Substitutions in a minibinder against NAD-dependent DNA ligase

The target was NAD-dependent DNA ligase, possibly a single domain of it.

Target sequence: MDIKELINRRRRQIVLHSYLYYQLNTNIISDHTYDAWCKELAELQQKHPEESGAVEYLCKEFKDFDGSTGFHLGDADHSSHDKAMRLLRYHEKRRGS

Starting binder sequence: NIEAQEARVEARLSGEDRELFRRLIEIARSDPEKRAIYKAIIMVVRRAIERGETDIRARLAEFFRKAGVDLSEYPPESRELLRELLQ

Predicted complex (target, then binder):
């Protein structure tokens, strides 16, 4: 697997689920899964600094990312709200009630 | 749920770390507009504990500094705590 592709994927996952968690006050994945993604990304970026620097997605926002919090990340991407609402509606529909 | 995580985190802290956590949580928990900060304090401290970090105060200071705290958004009685934390 390409390290840059994995870093890019994890950044996007963390941003979207941070938005759900902090801005929409909900979640569709477990806290454990979210934490694991944060830890993995921090380790990938530490181990692969050149590849990490080459990933353009929110490169400024992730420069100092050590996995301790994603509080500020969800608002960094203008598309987060639309993506999160689509995912939440899909998730709620499948739950029924 | 996050309230259950609050209780578990507090139980794993002691001394000055527990008191700092309680004071910060009390500031944020009672304000619906600080729900995100409330959740973030719990998550930052929980992760620090799980990673075996010993300086919880430094982690919280880093969090509030990075979050860009505006002291005018906090009640006057809370500002001294936040100033001390951010020094």
């Amino acid at each position: 697997m390409d390290i840059k592709e994995l870093i890019n994927r994890r950044r996007r996952q963390i941003v979207l689920h941070s938005y759900l968690y902090y801005q929409l006050n909900t979640n569709i994945i477990s806290d454990h899964t979210y934490d694991a993604w944060c830890k993995e990304l921090a380790e990938l970026q530490q181990k692969h600094p050149e590849e990490s620097g080459a990933v353009e997605y929110l490169c400024k926002e992730f420069k100092d990312f050590d996995g301790s919090t994603g509080f500020h990340l969800g608002d960094a991407d203008h598309s987060s709200h639309d993506k999160a609402m689509r995912l939440l509606r899909y998730h709620e529909k499948r739950r029924g009630s | 749920n996050i309230e259950a995580q609050e209780a578990r985190v507090e139980a794993r802290l002691s001394g000055e770390d527990r008191e700092l956590f309680r004071r910060l949580i009390e500031i944020a928990r009672s304000d619906p507009e600080k729900r995100a900060i409330y959740k973030a304090i719990i998550m930052v401290v929980r992760r620090a504990i799980e990673r075996g970090e010993t300086d919880i105060r430094a982690r919280l200071a880093e969090f509030f500094r990075k979050a860009g705290v505006d002291l005018s958004e906090y009640p006057p009685e809370s500002r001294e705590l936040l100033r001390e934390l951010l020094q």

All structures and binding effects described here were computed, and none was measured.

Step 1. The binder substitutions p.Arg46Tyr + p.Ala67Leu were predicted to impair binding greatly relative to the starting design, which served as the reference. Arg46, in helix 3, had formed a salt bridge with target Asp35, and Ala67, in helix 4, had packed against target Phe71. The variant could not be placed reliably. Lost charge pairing or crowding by leucine could have been responsible.

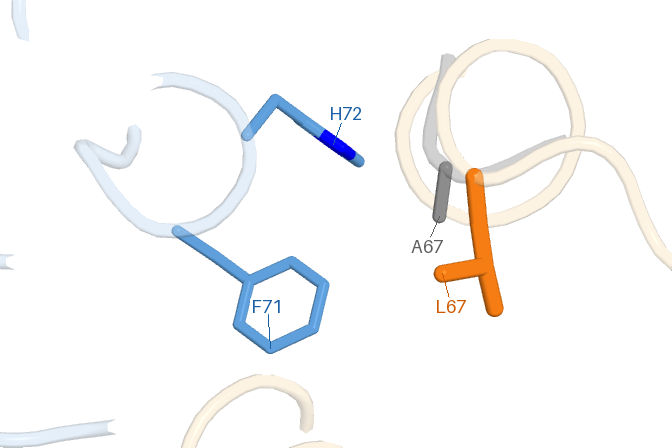
Binder p.Ala67Leu near target Phe71 and His72, with the old side chain gray, the new one orange and target residues blue. Throughout, dashed lines are the polar contacts of just the one model drawn; the text follows the consensus of the predictions, so the two can differ.

Step 2. With p.Met43Phe, the design was expected to be a weaker binder. Met43, in helix 3, had rested against target Tyr21, whereas the variant had no dependable binding arrangement. A rigid, wholly nonpolar ring may have been a poor match for this site.

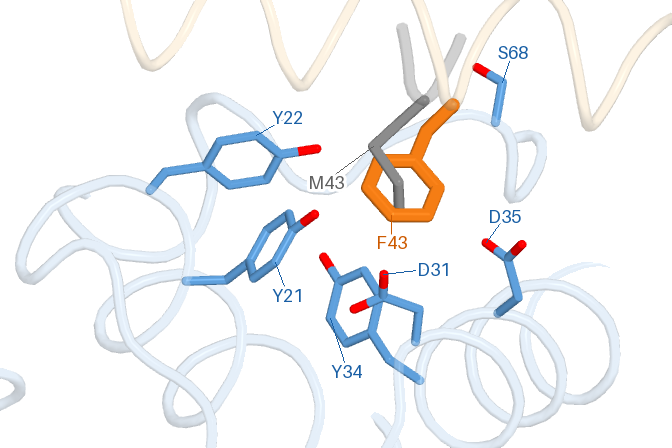
Binder p.Met43Phe with target Tyr21, Tyr22, Asp31, Tyr34, Asp35 and Ser68.

Step 3. The substitution p.Arg59Gln was predicted to impair binding. From helix 4, Arg59 had made a salt bridge to target Asp66 and lain against target Ser68. Glutamine, shorter and neutral, cannot supply that charge pair, which may explain why the modelled complex became uncertain.

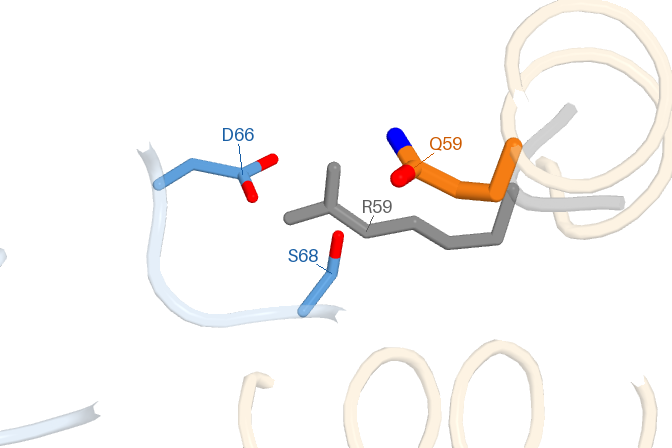
Binder p.Arg59Gln with target Asp66 and Ser68.

Step 4. The pair p.Arg51Asn + p.Glu62Asp left predicted binding about the same and was not kept. Arg51, in helix 3, had hydrogen-bonded to the backbone of target Asp66, while Glu62, in helix 4, had sat near that residue's like charge. Neither replacement made a lasting contact, and binder Phe63 gained packing against target Thr69. Relief of repulsion may have offset the lost bond.

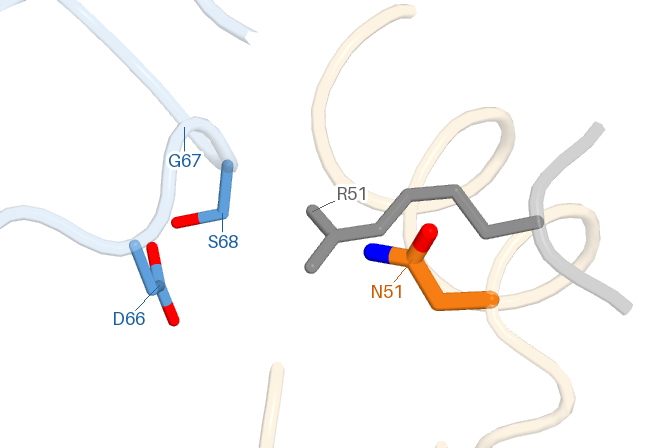
Binder p.Arg51Asn with target Asp66, Gly67 and Ser68.

Step 5. The design carrying p.Ala36Gly was expected to be a stronger binder and became the reference. Ala36, in helix 3, had packed against target Tyr22; glycine only grazed target Tyr22, Asn25 and Phe71. Binder Met43, Arg47 and Arg59 also lost packing against target Tyr21, Tyr34 and Ser68, respectively. These losses did not explain the gain, although removing the methyl group may have eased a tight fit.

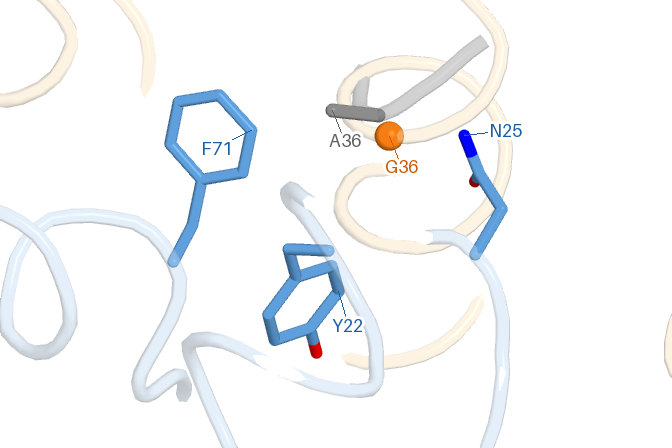
Binder p.Ala36Gly with target Tyr22, Asn25 and Phe71.

Step 6. Introducing p.Gln5Glu was predicted to impair binding. Gln5, in helix 1, had hydrogen-bonded to target Asp31, but glutamate held no persistent contact. Exchanging the amide for a carboxylate removed a hydrogen-bond donor and probably introduced repulsion from the aspartate.

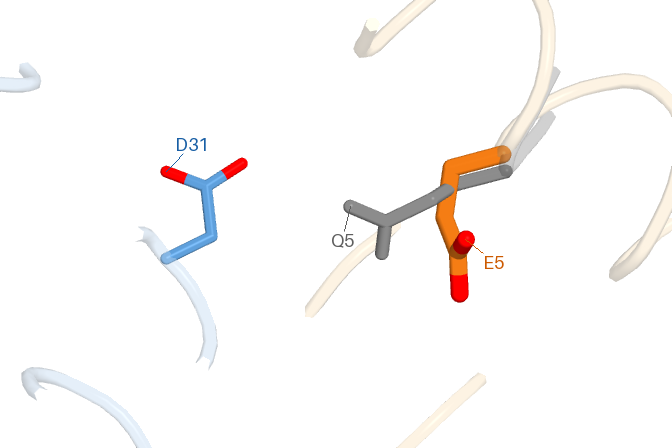
Binder p.Gln5Glu with target Asp31.

Step 7. The p.Gly36Met variant was expected to be a much weaker binder. Glycine had left helix 3 in only glancing contact with target Tyr22, Asn25 and Phe71, and with methionine no credible complex emerged. Together with step 5, this suggested that there was little room for a side chain here.

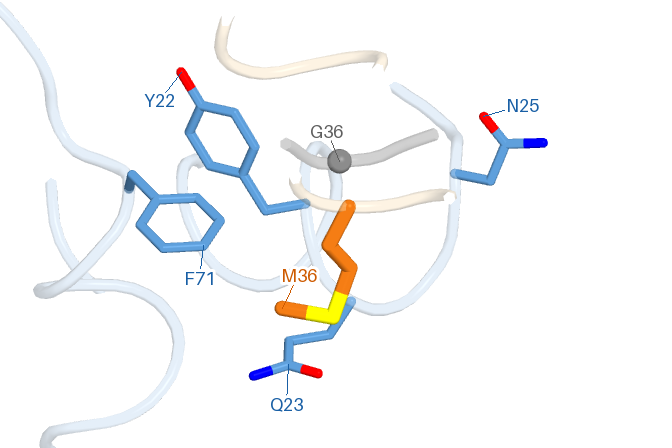
Binder p.Gly36Met with target Tyr22, Gln23, Asn25 and Phe71.

Step 8. On its own, p.Arg46His was predicted to impair binding severely. The arginine had linked helix 3 to target Asp35 through a salt bridge, and the variant's position on the target was unresolved. Histidine is shorter and mostly uncharged, so this result, like step 1, was consistent with a need for a long, positive side chain.

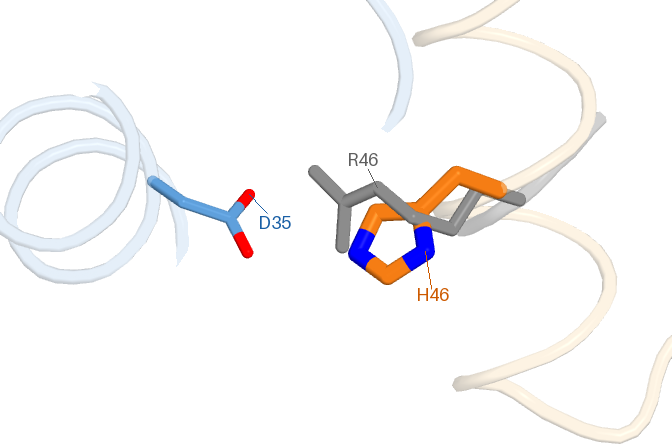
Binder p.Arg46His with target Asp35.

Step 9. Combining p.Arg35Leu + p.Arg51Ala gave what was expected to be a far weaker binder. In helix 3 of the reference, Arg35 had packed against target Asn25, and Arg51 had hydrogen-bonded to the backbone of target Asp66 and Gly67. No reliable arrangement was found. Removing two positive charges opposite an acidic surface may have mattered, but their contributions were not separated.

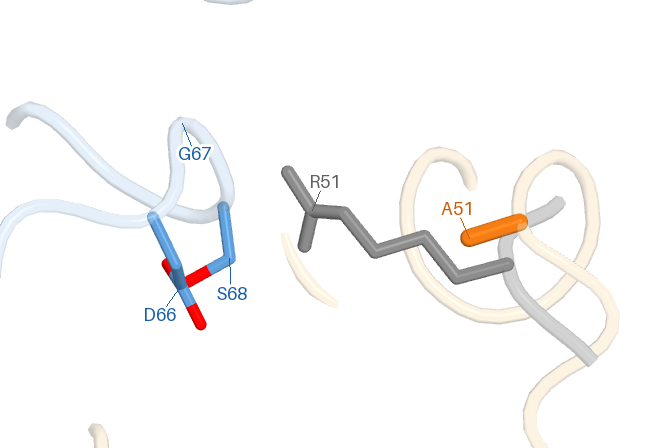
Binder p.Arg51Ala with target Asp66, Gly67 and Ser68.

Step 10. Together, p.Ala40Phe + p.Arg59Tyr were predicted to impair binding greatly. Ala40, in helix 3, had nestled against target Tyr22 and Phe71, and Arg59, in helix 4, had paired with target Asp66. The variant could not be positioned with confidence. Phenylalanine may have overfilled the alanine's space, while tyrosine, like glutamine in step 3, lacked the charge for a salt bridge.

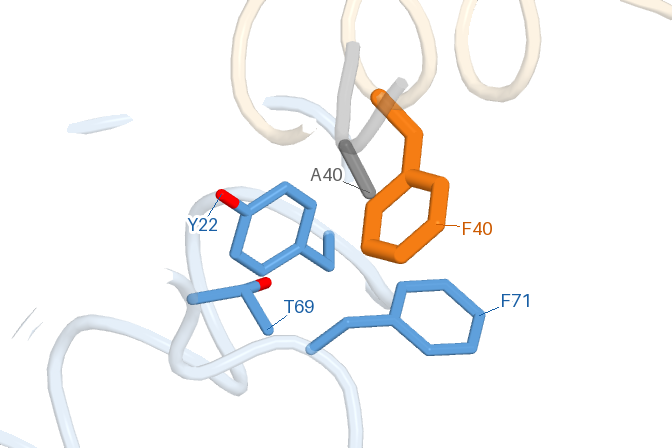
Binder p.Ala40Phe, laid onto the earlier design's pose, with target Tyr22, Thr69 and Phe71.

Step 11. A much weaker binder was expected from p.Lys66Gln. Lys66, in helix 4, had packed against target His72, and the glutamine variant gave no trustworthy complex. That contact alone hardly accounted for so large an effect; lysine's charge may also have helped near the target's acidic loop.

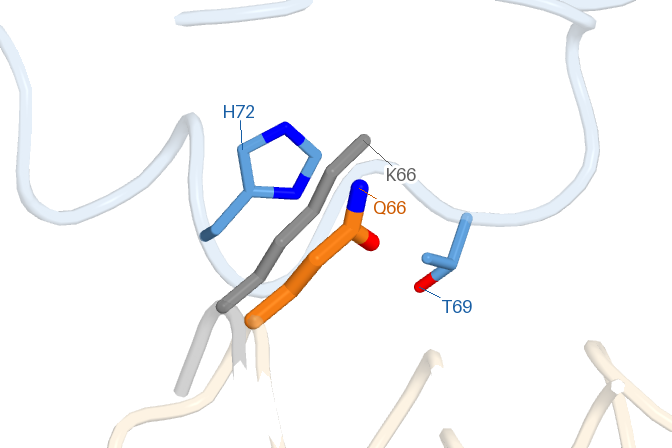
Binder p.Lys66Gln with target Thr69 and His72.

Step 12. The substitution p.Glu33Arg was predicted to leave binding essentially unchanged and was not retained. Neither side chain at this loop position touched the target consistently, which probably explained why a charge reversal was tolerated.

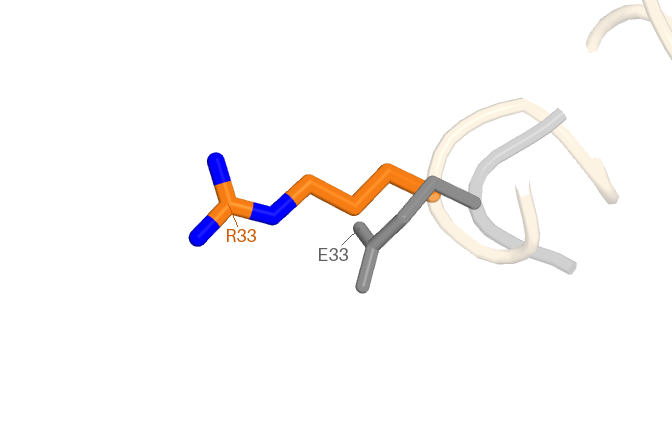
Binder p.Glu33Arg, with no target residue close enough to be drawn.

Step 13. The pair p.Ile37Leu + p.Tyr74Phe was predicted to improve binding, and both entered the reference. Leu37, in helix 3, packed against target Phe71 as isoleucine had, while loop residue 74 made no regular target contact in either form. Binder Val44 shifted from target Thr69 to Ser68, binder Phe63 gained contact with target Thr69, and binder Glu62 approached the like-charged target Asp64. The helices may have seated better, but neither substitution could be credited individually.

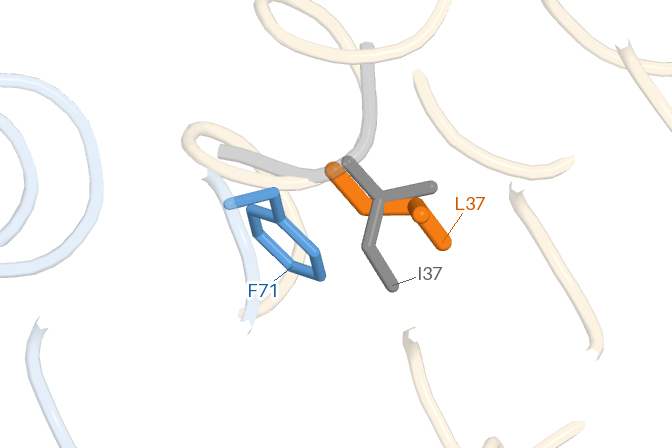
Binder p.Ile37Leu with target Phe71.

Step 14. With p.Met43His, the design was expected to be a much stronger binder, and it became the reference. Met43, in helix 3, had by then only brushed target Tyr21, Tyr22, Asp31 and Asp35. Histidine both packed against target Tyr21 and hydrogen-bonded to it. A compact, polar ring apparently suited this site, offering a bond that the phenylalanine of step 2 could not form.

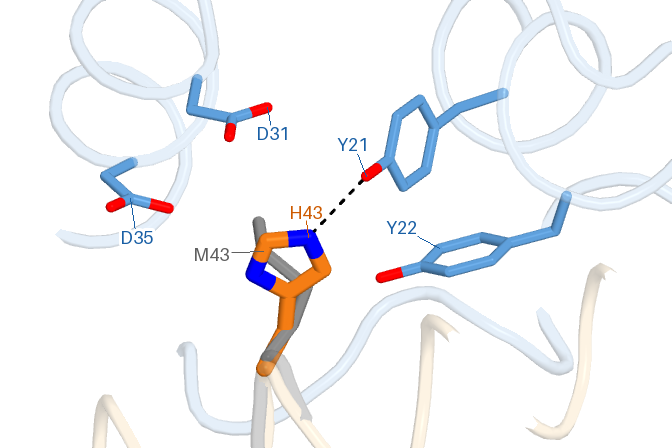
Binder p.Met43His with target Tyr21, Tyr22, Asp31 and Asp35.

Step 15. The substitution p.Ala40Gly was predicted to impair binding. In helix 3, alanine had packed against target Tyr22 and Phe71, but glycine merely skimmed Tyr22, and binder Arg59 lost its packing against target Ser68. Unlike the methyl group at position 36, this one appeared to fill useful space.

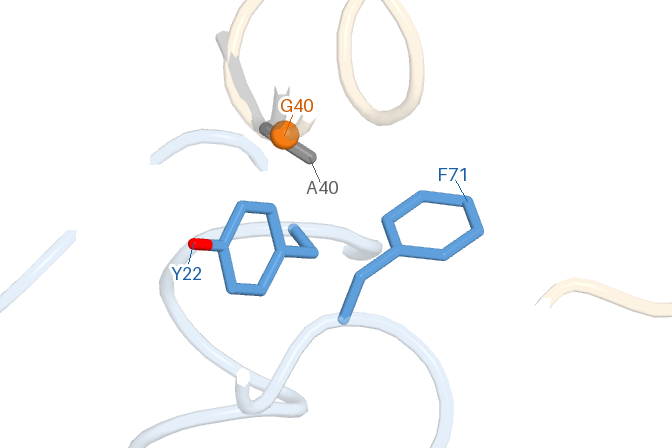
Binder p.Ala40Gly with target Tyr22 and Phe71.

Step 16. The p.Ala67Met variant was expected to be a weaker binder. Methionine still packed against target Phe71 from helix 4, but binder Val44 lost contact with target Ser68. The larger side chain may have nudged the binder out of place, as leucine might have done in step 1.

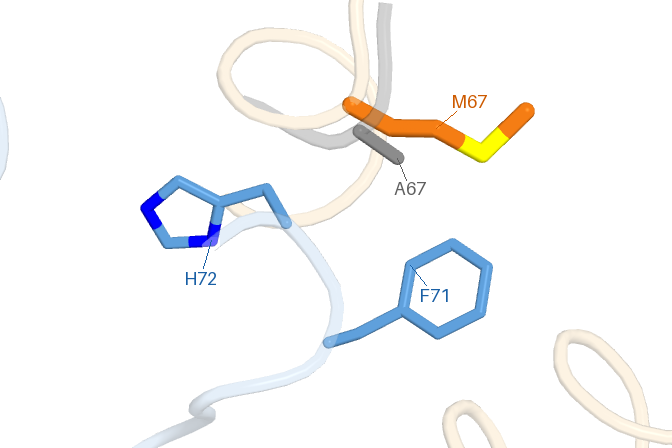
Binder p.Ala67Met with target Phe71 and His72.

Step 17. The combination p.Leu37Met + p.Lys39Met was predicted to impair binding markedly. Both positions lay in helix 3, and residue 37 kept its packing against target Phe71. Lys39 had packed against target Tyr21 and Tyr22 and hydrogen-bonded to target Asn25 and the Tyr21 backbone. Met39 touched all three but made neither bond. Loss of the amino group was a plausible cause, although it was not tested alone.

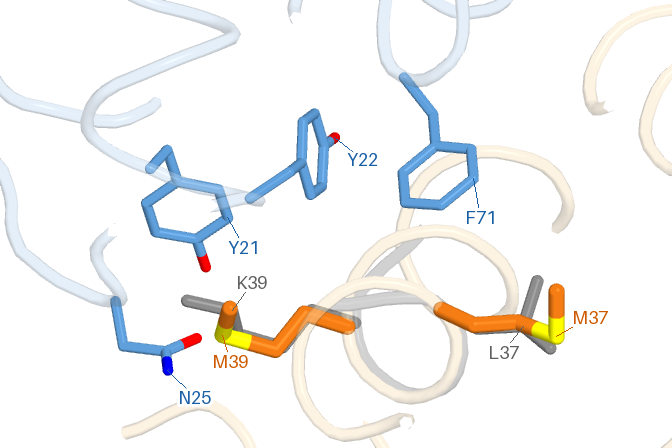
Binder p.Leu37Met + p.Lys39Met with target Tyr21, Tyr22, Asn25 and Phe71.

Step 18. The design with p.Gly36Lys + p.Leu37Gln was expected to be a far weaker binder. In helix 3, Lys36 packed against target Tyr22 and Phe71, which glycine had only grazed, and Gln37 took over leucine's contact with Phe71. However, binder Arg35, Val44 and Phe63 lost packing against target Asn25, Ser68 and Thr69, respectively. Bulk at position 36 may have wedged the surfaces apart, and polar glutamine may have suited the aromatic ring poorly.

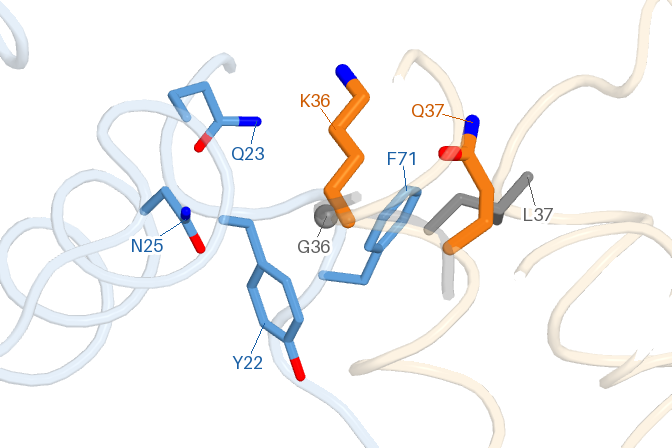
Binder p.Gly36Lys + p.Leu37Gln with target Tyr22, Gln23, Asn25 and Phe71.

Step 19. The substitutions p.Arg35His + p.Arg51His were predicted to impair binding. In helix 3, Arg35 had packed against target Asn25, which histidine scarcely reached. Arg51 had hydrogen-bonded to the backbone of target Gly67, whereas His51 made no sustained contact. Reduced reach and charge probably contributed. Step 4 had tolerated losing Arg51, hinting that Arg35 mattered more, though neither was changed alone.

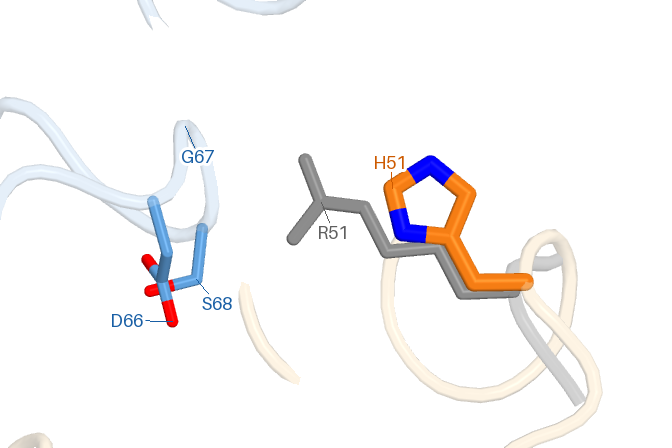
Binder p.Arg51His with target Asp66, Gly67 and Ser68.

The best design overall came from step 14 and carried p.Ala36Gly + p.Ile37Leu + p.Met43His + p.Tyr74Phe. Its interface was modelled with confidence, and it was expected to be a much stronger binder than the starting design.

Final binder sequence: NIEAQEARVEARLSGEDRELFRRLIEIARSDPEKRGLYKAIIHVVRRAIERGETDIRARLAEFFRKAGVDLSEFPPESRELLRELLQ

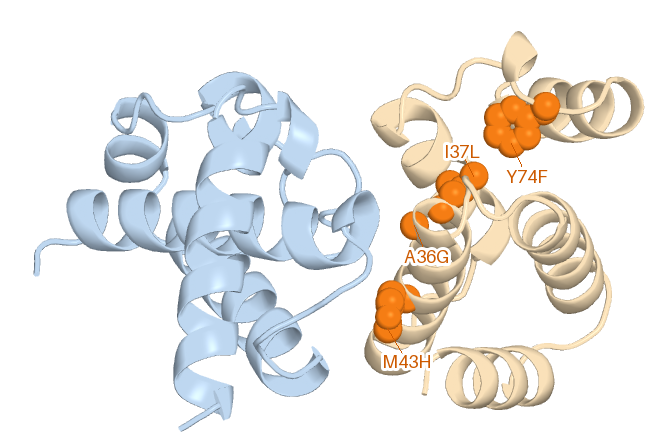
The whole final complex, with the target pale blue, the binder pale orange and side chains that differ from the start as orange spheres.

The predictions favored a close fit of binder helices 3 and 4 against target Tyr22 and Phe71, with glycine at position 36, alanine at 40 and 67, and nonpolar Leu37 and Phe63. Around target Tyr21 and Asn25, they favored side chains that both packed and hydrogen-bonded, namely binder His43 and Lys39, with Arg35 alongside.

The target's acidic residues were best met by positive charges or hydrogen-bond donors: binder Arg46 and Arg47 for Asp35, Arg59 for Asp66, and Gln5 for Asp31. Binder Lys66 was also favored beside target His72, although Arg47 and Phe63 were never varied. The predictions argued against bulk at binder positions 36 and 67 and probably 40, glycine at 40, phenylalanine at 43, an acid at 5, and removal of the positive charge at 46, 59, 66 and probably 39.